Mutating a minibinder against Protein MULTIPOLAR SPINDLE 1-like

The target is Protein MULTIPOLAR SPINDLE 1-like, from Mesangiospermae.

Target sequence: SRDSCSDAQFYIQHLIRKLGNEPFIGQRIILSVSQKISVVAESLLLMDPFDDSFPSMHDSMFMMIQVMEFLILDYMKNWLSDEYFDPKLFEEWVSSVLQARKNLELLEFRSGLYMLYAERVIGELAKLVGPFARQGKLELRILSNLFC

Starting binder sequence: MTAEELVKINKKKLKKLEKKEKKVEAKVAEAKAKGASPEKLEKLEQKLFLTKRKERGTKIFLDFLDDYLQ

Folding the sequences together gives this model.
């Protein structure tokens, strides 16, 4: 699993270098990853943990969470401060986070593996959203959904 | 809704969650003492876990709102 995390970080950094100057593409990738995390988490909740494919599926979800985490952290400043910002895509992303959170919380309870992800992502997002909210680009109620 | 209104709402929410945490902790302790089934105990422990997580998220949002209002 730790080797899988290192591979995911390397892949994410490579992707960022290829797409780093394209903030509009980054928004679509972040949304897509968030939506896939919810689907994978739901599949894991329904799986028998003794199924032969469970370790592979678990590693896949962990890698997707790592992708989402780094993409959010690396692109959020560009996304929130850019003339390319699309409030509908941001709201869709918040909705996908809420959907994934339900499943991730249950998996975290079962395994303990995702407690660091949830706390880490929320903390880093707080640092990124403050200046953007001061600019009036985000409704505070939507941010409540993101943090709570 | 204003940031000040959200602070008031979320402070009240946090107090309710803290009270719920204590109540669920007591139910967990009672269930353990009575030898409750593993299924019942797991449901109570899950409820406690989710309550604590909501508390943490609410605290983070309140910290954000404090910074926002400065």
């Amino acid at each position: 699993s730790r080797d899988s995390c290192s591979d995911a970080q390397f892949y994410i950094q490579h992707l960022i270098r290829k797409l780093g100057n394209e903030p509009f593409i980054g928004q679509r990738i972040i949304l897509s990853v968030s939506q896939k995390i919810s689907v994978v988490a739901e599949s894991l909740l329904l799986m028998d943990p003794f199924d032969d494919s469970f370790p592979s599926m678990h590693d896949s979800m962990f890698m997707m969470i790592q992708v989402m985490e780094f993409l959010i952290l690396d692109y959020m400043k560009n996304w929130l401060s850019d003339e390319y910002f699309d409030p509908k895509l941001f709201e869709e992303w918040v909705s996908s986070v809420l959907q994934a959170r339900k499943n991730l919380e249950l998996l975290e309870f079962r395994s303990g593996l995702y407690m660091l992800y949830a706390e880490r992502v929320i903390g880093e997002l707080a640092k990124l959203v403050g200046p953007f909210a001061r600019q009036g680009k985000l409704e505070l109620r939507i941010l409540s959904n993101l943090f709570c | 809704m204003t940031a000040e209104e959200l602070v008031k709402i979320n402070k009240k929410k946090l107090k309710k969650l803290e009270k719920k945490e204590k109540k669920v902790e007591a139910k967990v302790a009672e269930a353990k003492a009575k030898g409750a089934s593993p299924e019942k105990l797991e449901k109570l422990e899950q409820k406690l876990f989710l309550t604590k997580r909501k508390e943490r998220g609410t605290k983070i949002f309140l910290d954000f709102l404090d910074d926002y209002l400065q």

All structures and changes in binding described here are computed predictions, not measurements.

1. Is the binder mutant Q46N+F49G+R53N+F61V affinity-enhancing, affinity-reducing or affinity-neutral? Prediction: Strongly affinity-reducing, so the starting binder remains the parent sequence. On its second helix, Q46 and F49 rest against target F109, R53 forms salt bridges with target E105 and E108, and F61 lies against target L143, S144, F147 and C148. The mutant cannot be placed reliably on the target. Every substitution shortens a contacting side chain, but their effects cannot be separated here.

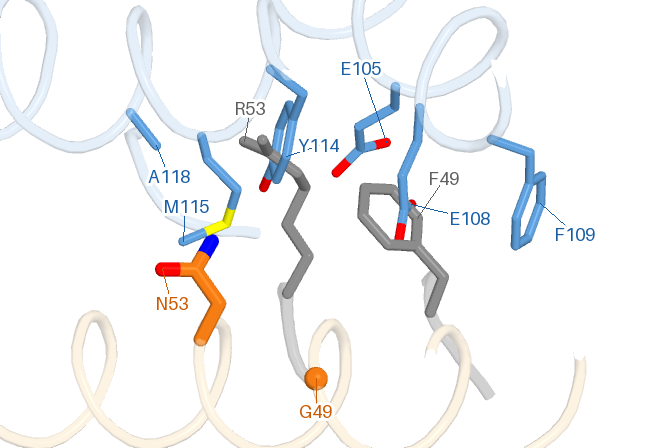
Binder R53N and F49G near target E105, E108 and F109, with old side chains gray, new ones orange and target residues blue. Throughout, dashed lines are the polar contacts of just the one model drawn; the text goes by what most predictions agree on, which may be fewer bonds.

2. How does R53N+T58R+Y68E+Q70W affect recognition of the target? Prediction: Recognition suffers greatly. In the parent sequence, R53 supplies salt bridges and Y68 contacts target A133, R134 and L140, while T58 and the terminal Q70 only graze target C148 and R134, respectively. No dependable complex emerges for the mutant. R53N is shared with the previous mutant, which makes it a suspect without isolating it.

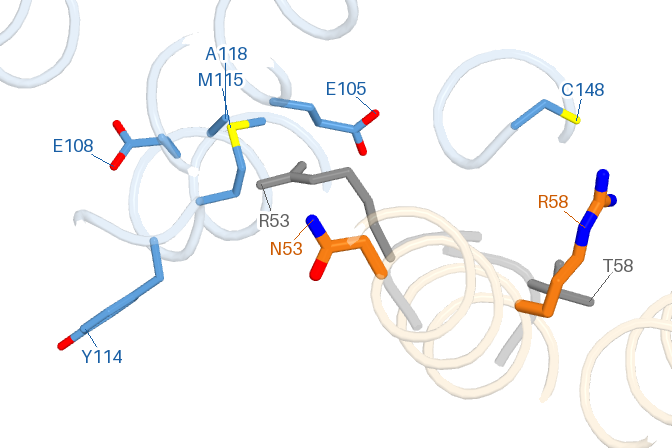
Binder R53N and T58R with target E105, E108 and C148.

3. Would you expect F64M to help the binder engage the target? Prediction: No, it should hinder engagement. Binder F64, late in the second helix, sits against target V129, G130, L140 and L143. Methionine is also hydrophobic, but its flexible chain may fit this patch less firmly. The mutant's position is too uncertain to confirm that.

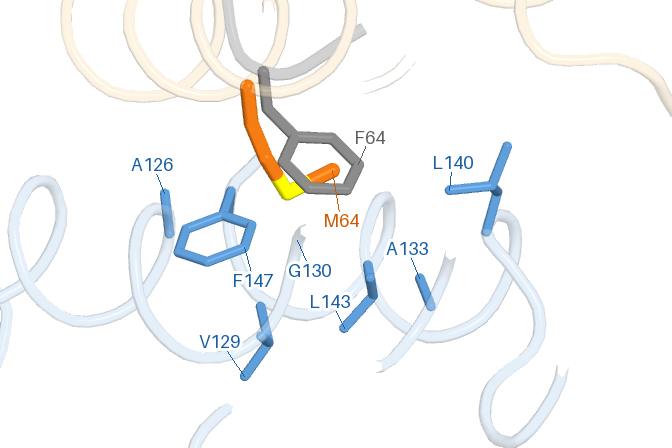
Binder F64M among target V129, G130, L140 and L143.

4. Any binding penalty from K13E? Prediction: None, and no bonus either. Binder K13, on the first helix, only brushes target C148, and glutamate makes no lasting contact. The charge reversal is probably tolerated because it is peripheral. It is not carried forward.

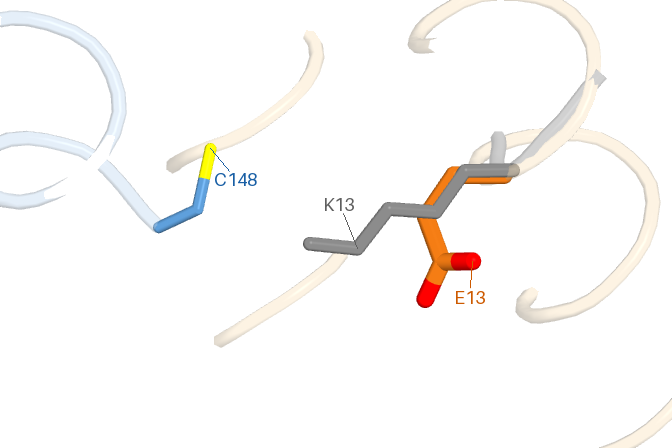
Binder K13E near target C148.

5. Does F61T enhance affinity, reduce it or leave it alone? Prediction: It reduces affinity. Binder F61 covers L143, S144, F147 and C148 at the target's C-terminal end. With threonine, the binder has no clear placement. A small polar side chain probably cannot replace a broad ring on this largely nonpolar surface.

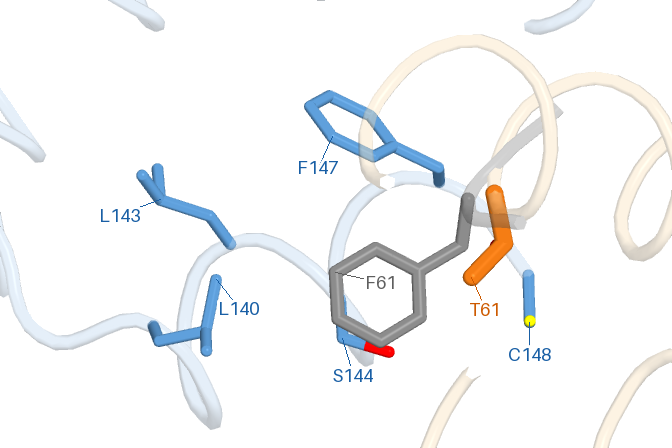
Binder F61T facing target L143, S144, F147 and C148.

6. What does F49I do to recognition? Prediction: Recognition suffers. Binder F49 lies against target E108 and F109, and the mutant yields no trustworthy bound arrangement. Isoleucine preserves hydrophobicity, so the loss suggests that the ring's reach or flat shape matters here.

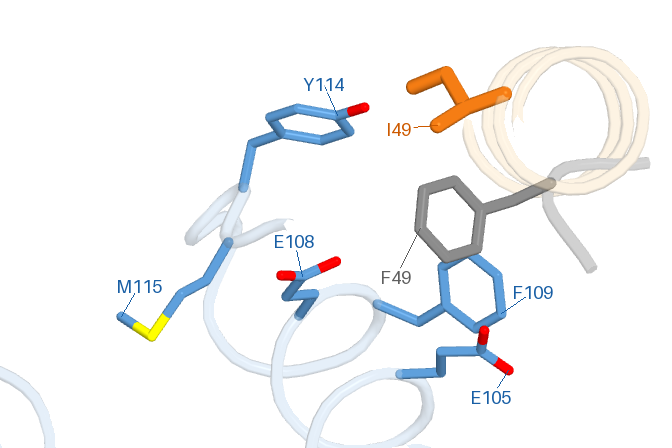
Binder F49I beside target E105, E108 and F109.

7. Should F49Y+F61W+F64P+D67N help engagement? Prediction: No, it should hinder engagement severely. The binder's aromatic residues at 49 and 61 grow larger, F64 loses its aromatic ring, and D67, which hydrogen-bonds through backbone to target R134, loses its charge. Proline could also distort the second helix, but with no reliable complex the cause remains unresolved.

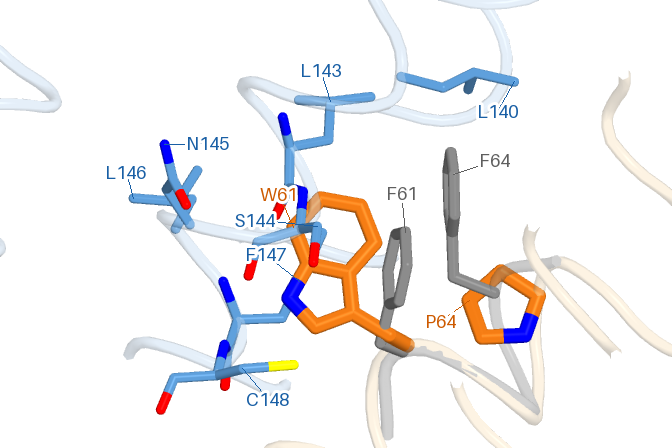
Binder F61W and F64P, overlaid on the parent's pose, near target L140, L143 and F147.

8. Any binding penalty from Y68I? Prediction: None; it's a bonus. Binder Y68, at the end of the second helix, contacts target A133, R134 and L140, with a backbone hydrogen bond to R134. Isoleucine instead settles against target G130, while binder F64 trades target L140 for F147. The smaller side chain may let the helix seat more comfortably. Y68I joins the parent sequence.

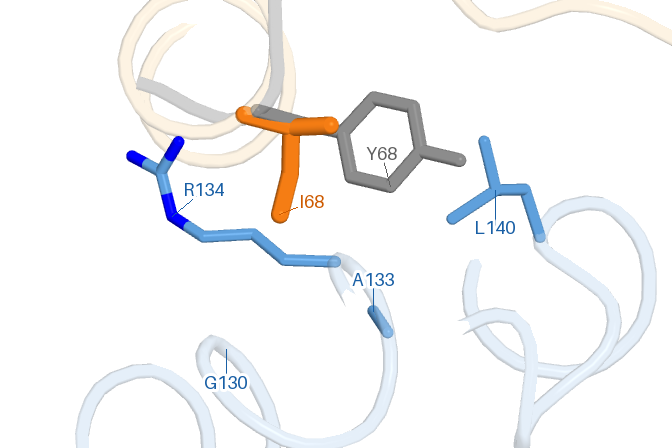
Binder Y68I with target G130, A133, R134 and L140.

9. Is R53N alone affinity-enhancing, affinity-reducing or affinity-neutral? Prediction: Strongly affinity-reducing. Although close to the like-charged target R101, binder R53 leans on target E105 and forms a salt bridge with E108. The mutant has no well-defined position on the target. Short, neutral asparagine probably lacks both the reach and the charge for this acidic patch.

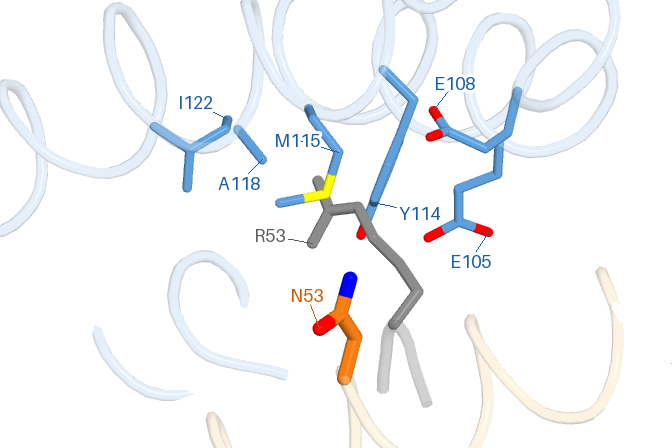
Binder R53N opposite target E105 and E108.

10. How does Q46R affect recognition? Prediction: Recognition looks essentially the same. Both glutamine and arginine at binder position 46 rest on target L106 and F109, plausibly through the methylene groups they have in common. The added charge finds no partner, and the parent sequence keeps Q46.

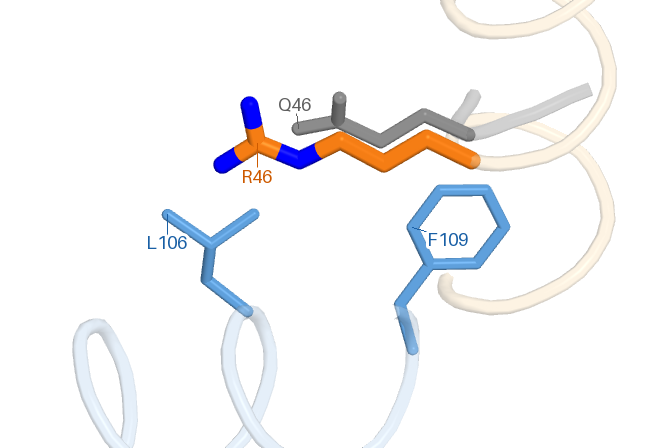
Binder Q46R beside target L106 and F109.

11. Would you expect F64I to help engagement? Prediction: No, engagement seems unaffected. Binder F64 now contacts target A126, V129, G130, L143 and F147, of which isoleucine retains only F147. Binder F49 also loses target E108 and F109, and binder F61 loses target F147. Possibly in compensation, binder R56 hydrogen-bonds to the backbone of target E119, and binder L65 reaches target L140. The parent sequence keeps F64.

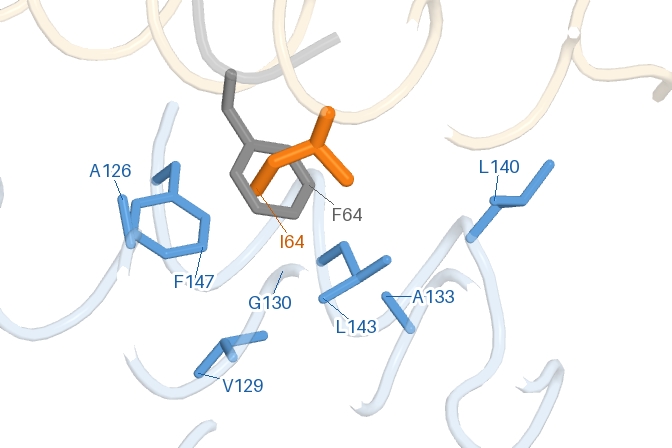
Binder F64I among target A126, V129, L143 and F147.

12. Any binding penalty from L6S+K40E+E42Y+I60F? Prediction: None; binding improves. Binder I60 only skims target I122 and F147, whereas phenylalanine presses against both, along with G123 and A126. Binder position 42 keeps its contact with target F109, and position 40 stays out of the interface. Binder S6 largely releases target L140, which binder L65 picks up, and binder L50 loses its packing against target E105. Better filling at position 60 is a plausible explanation, though this mutant does not isolate it. All four mutations enter the parent sequence.

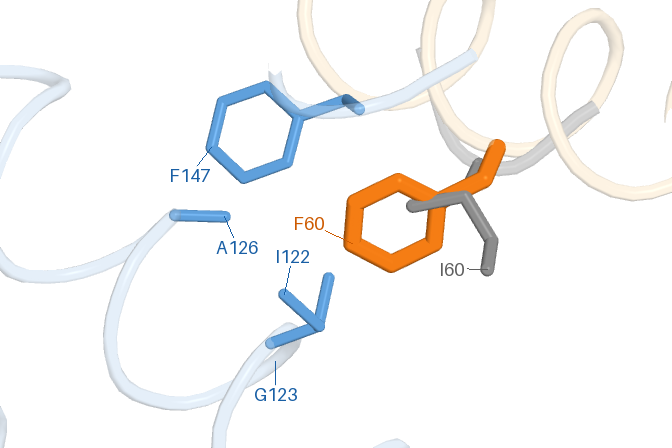
Binder I60F with target I122, G123, A126 and F147.

13. How would you categorise the effect of D67Q on affinity? Prediction: Affinity-neutral. Either residue at binder position 67 makes a backbone hydrogen bond with target R134, so the negative charge appears dispensable. The parent sequence retains D67.

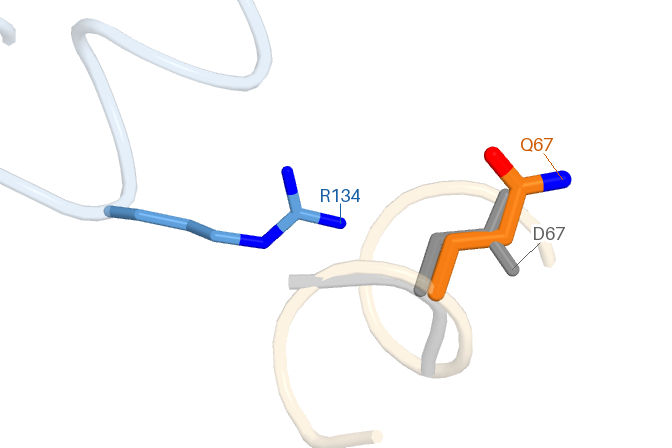
Binder D67Q next to target R134.

14. What happens to recognition with F60R? Prediction: Recognition suffers. The binder's new arginine still touches target I122 and F147, and adds a salt bridge to target E119 and a hydrogen bond to the F147 backbone. However, it gives up target G123 and A126. The polar gains apparently do not repay the lost packing and the cost of placing a charge on a nonpolar patch.

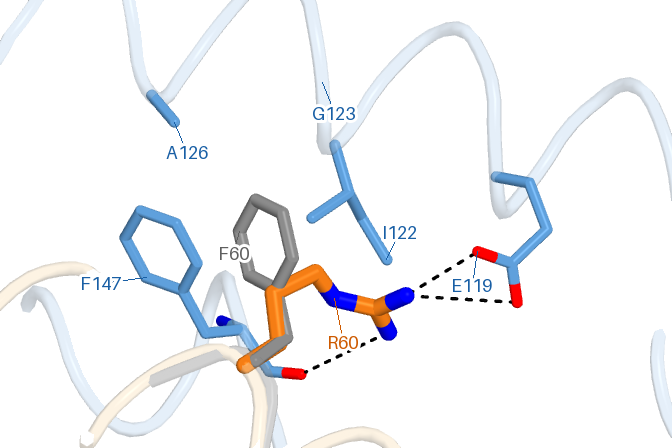
Binder F60R with target E119, I122, A126 and F147.

15. Would you expect R56K to help the binder engage the target? Prediction: Yes, it should help. Binder R56, midway along the second helix, hardly meets target E119, while lysine forms a salt bridge with it. The charge is unchanged, so the benefit probably comes from geometry. Binder F60 loses contact with target G123, but R56K is a net gain and joins the parent sequence.

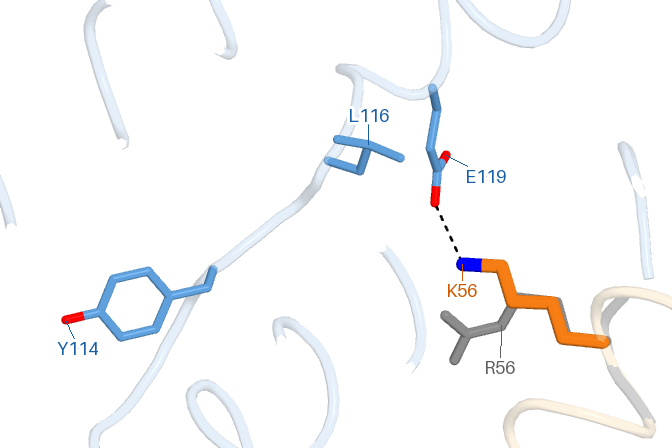
Binder R56K near target Y114, L116 and E119.

16. Any binding penalty from F64Y? Prediction: Yes, a large one. Binder F64 nestles among target A126, V129, G130, L143 and F147. Tyrosine adds only a hydroxyl, yet no convincing complex results. That group may lack room or a hydrogen-bond partner in these hydrophobic surroundings.

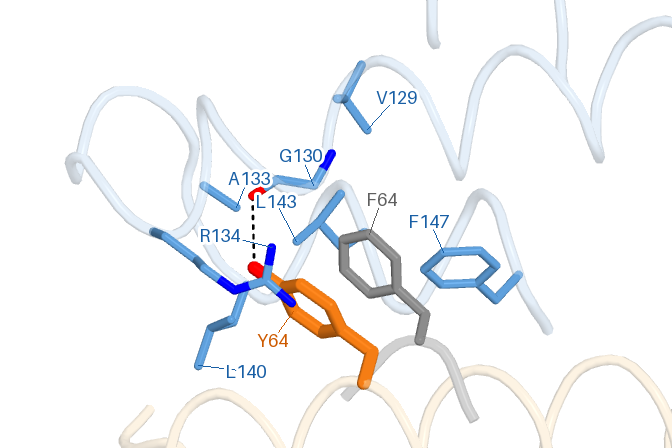
Binder F64Y among target V129, G130, L143 and F147.

17. Is R53E affinity-enhancing, affinity-reducing or affinity-neutral? Prediction: Strongly affinity-reducing. Binder R53 contacts target E105 and pairs with E108, so glutamate would bring a negative charge to an acidic site. The mutant's placement is uncertain. Repulsion may contribute, but neutral asparagine also fares very badly, suggesting that losing arginine is damaging in itself.

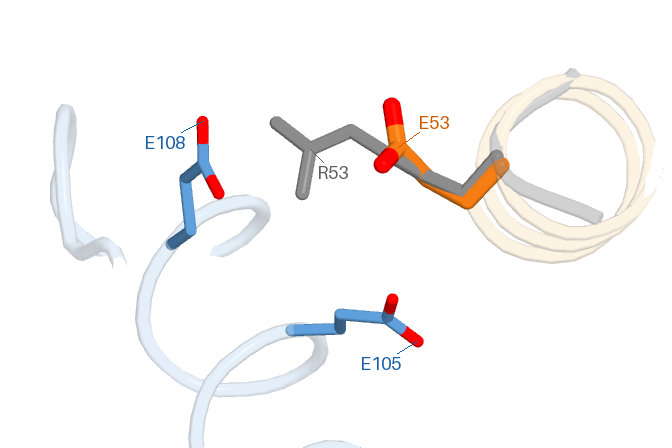
Binder R53E, overlaid on the parent's pose, opposite target E105 and E108.

18. How does F49L affect recognition? Prediction: Recognition suffers greatly. Binder F49 spans target E105, E108 and F109, while leucine holds no consistent contact. Nearby, binder E45, Q46 and R53 lose their packing against target F109, L106 and E105, respectively. New contacts from binder L50 to target E105 and binder F64 to target A133 do not make up the difference. As with isoleucine, an aliphatic side chain seems a poor substitute for the ring.

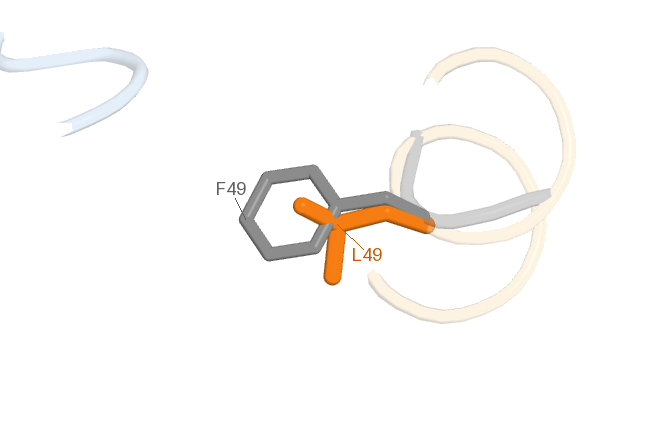
Binder F49L, with the parent overlaid on the mutant's pose and no target residue near enough to draw.

19. Should L50A+G57P+F61L+D67N help engagement? Prediction: No, it should hinder engagement severely. Binder L50 lightly touches target E105 and L106, G57 just reaches target F147 and C148, and D67 hydrogen-bonds to target R134. Proline at 57 may disrupt the helix, and F61L removes the ring covering target L143, S144, F147 and C148. The mutant cannot be positioned with confidence, and no single mutation can be blamed.

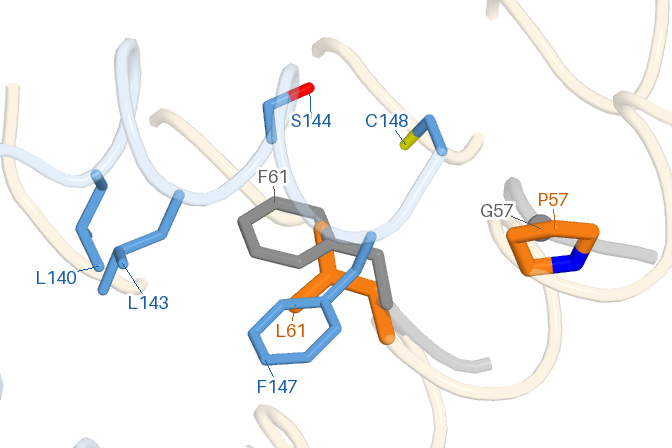
Binder F61L and G57P, overlaid on the parent's pose, near target L143, S144, F147 and C148.

The best design carries L6S+K40E+E42Y+R56K+I60F+Y68I. It is predicted to bind far better than the starting binder, and its interface is modelled with confidence.

Final binder sequence: MTAEESVKINKKKLKKLEKKEKKVEAKVAEAKAKGASPEELYKLEQKLFLTKRKEKGTKFFLDFLDDILQ

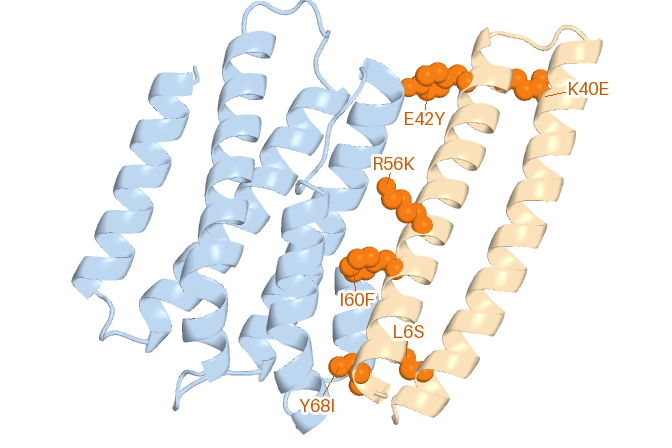
The final complex, with the target pale blue, the binder pale orange and side chains that differ from the start as orange spheres.

The predictions favor a binder whose second helix carries the interface, with phenylalanines at 49, 60, 61 and 64. Binder F49 meets the target around F109, while the others cover the nonpolar surface around target F147. Position 64 also tolerates isoleucine in the one background tried, with rearranged contacts. At 68, compact isoleucine is preferred to tyrosine.

They also favor well-placed positive charges: binder R53 against target E108, and lysine over arginine at binder position 56 against target E119. Binder positions 13, 46 and 67 accept the single substitutions tried.

The changes to avoid in the binder, by these predictions, are isoleucine or leucine at 49, asparagine or glutamate at 53, arginine at 60, threonine at 61, and methionine or tyrosine at 64. Proline within the second helix also looks risky, although it appears only alongside other mutations.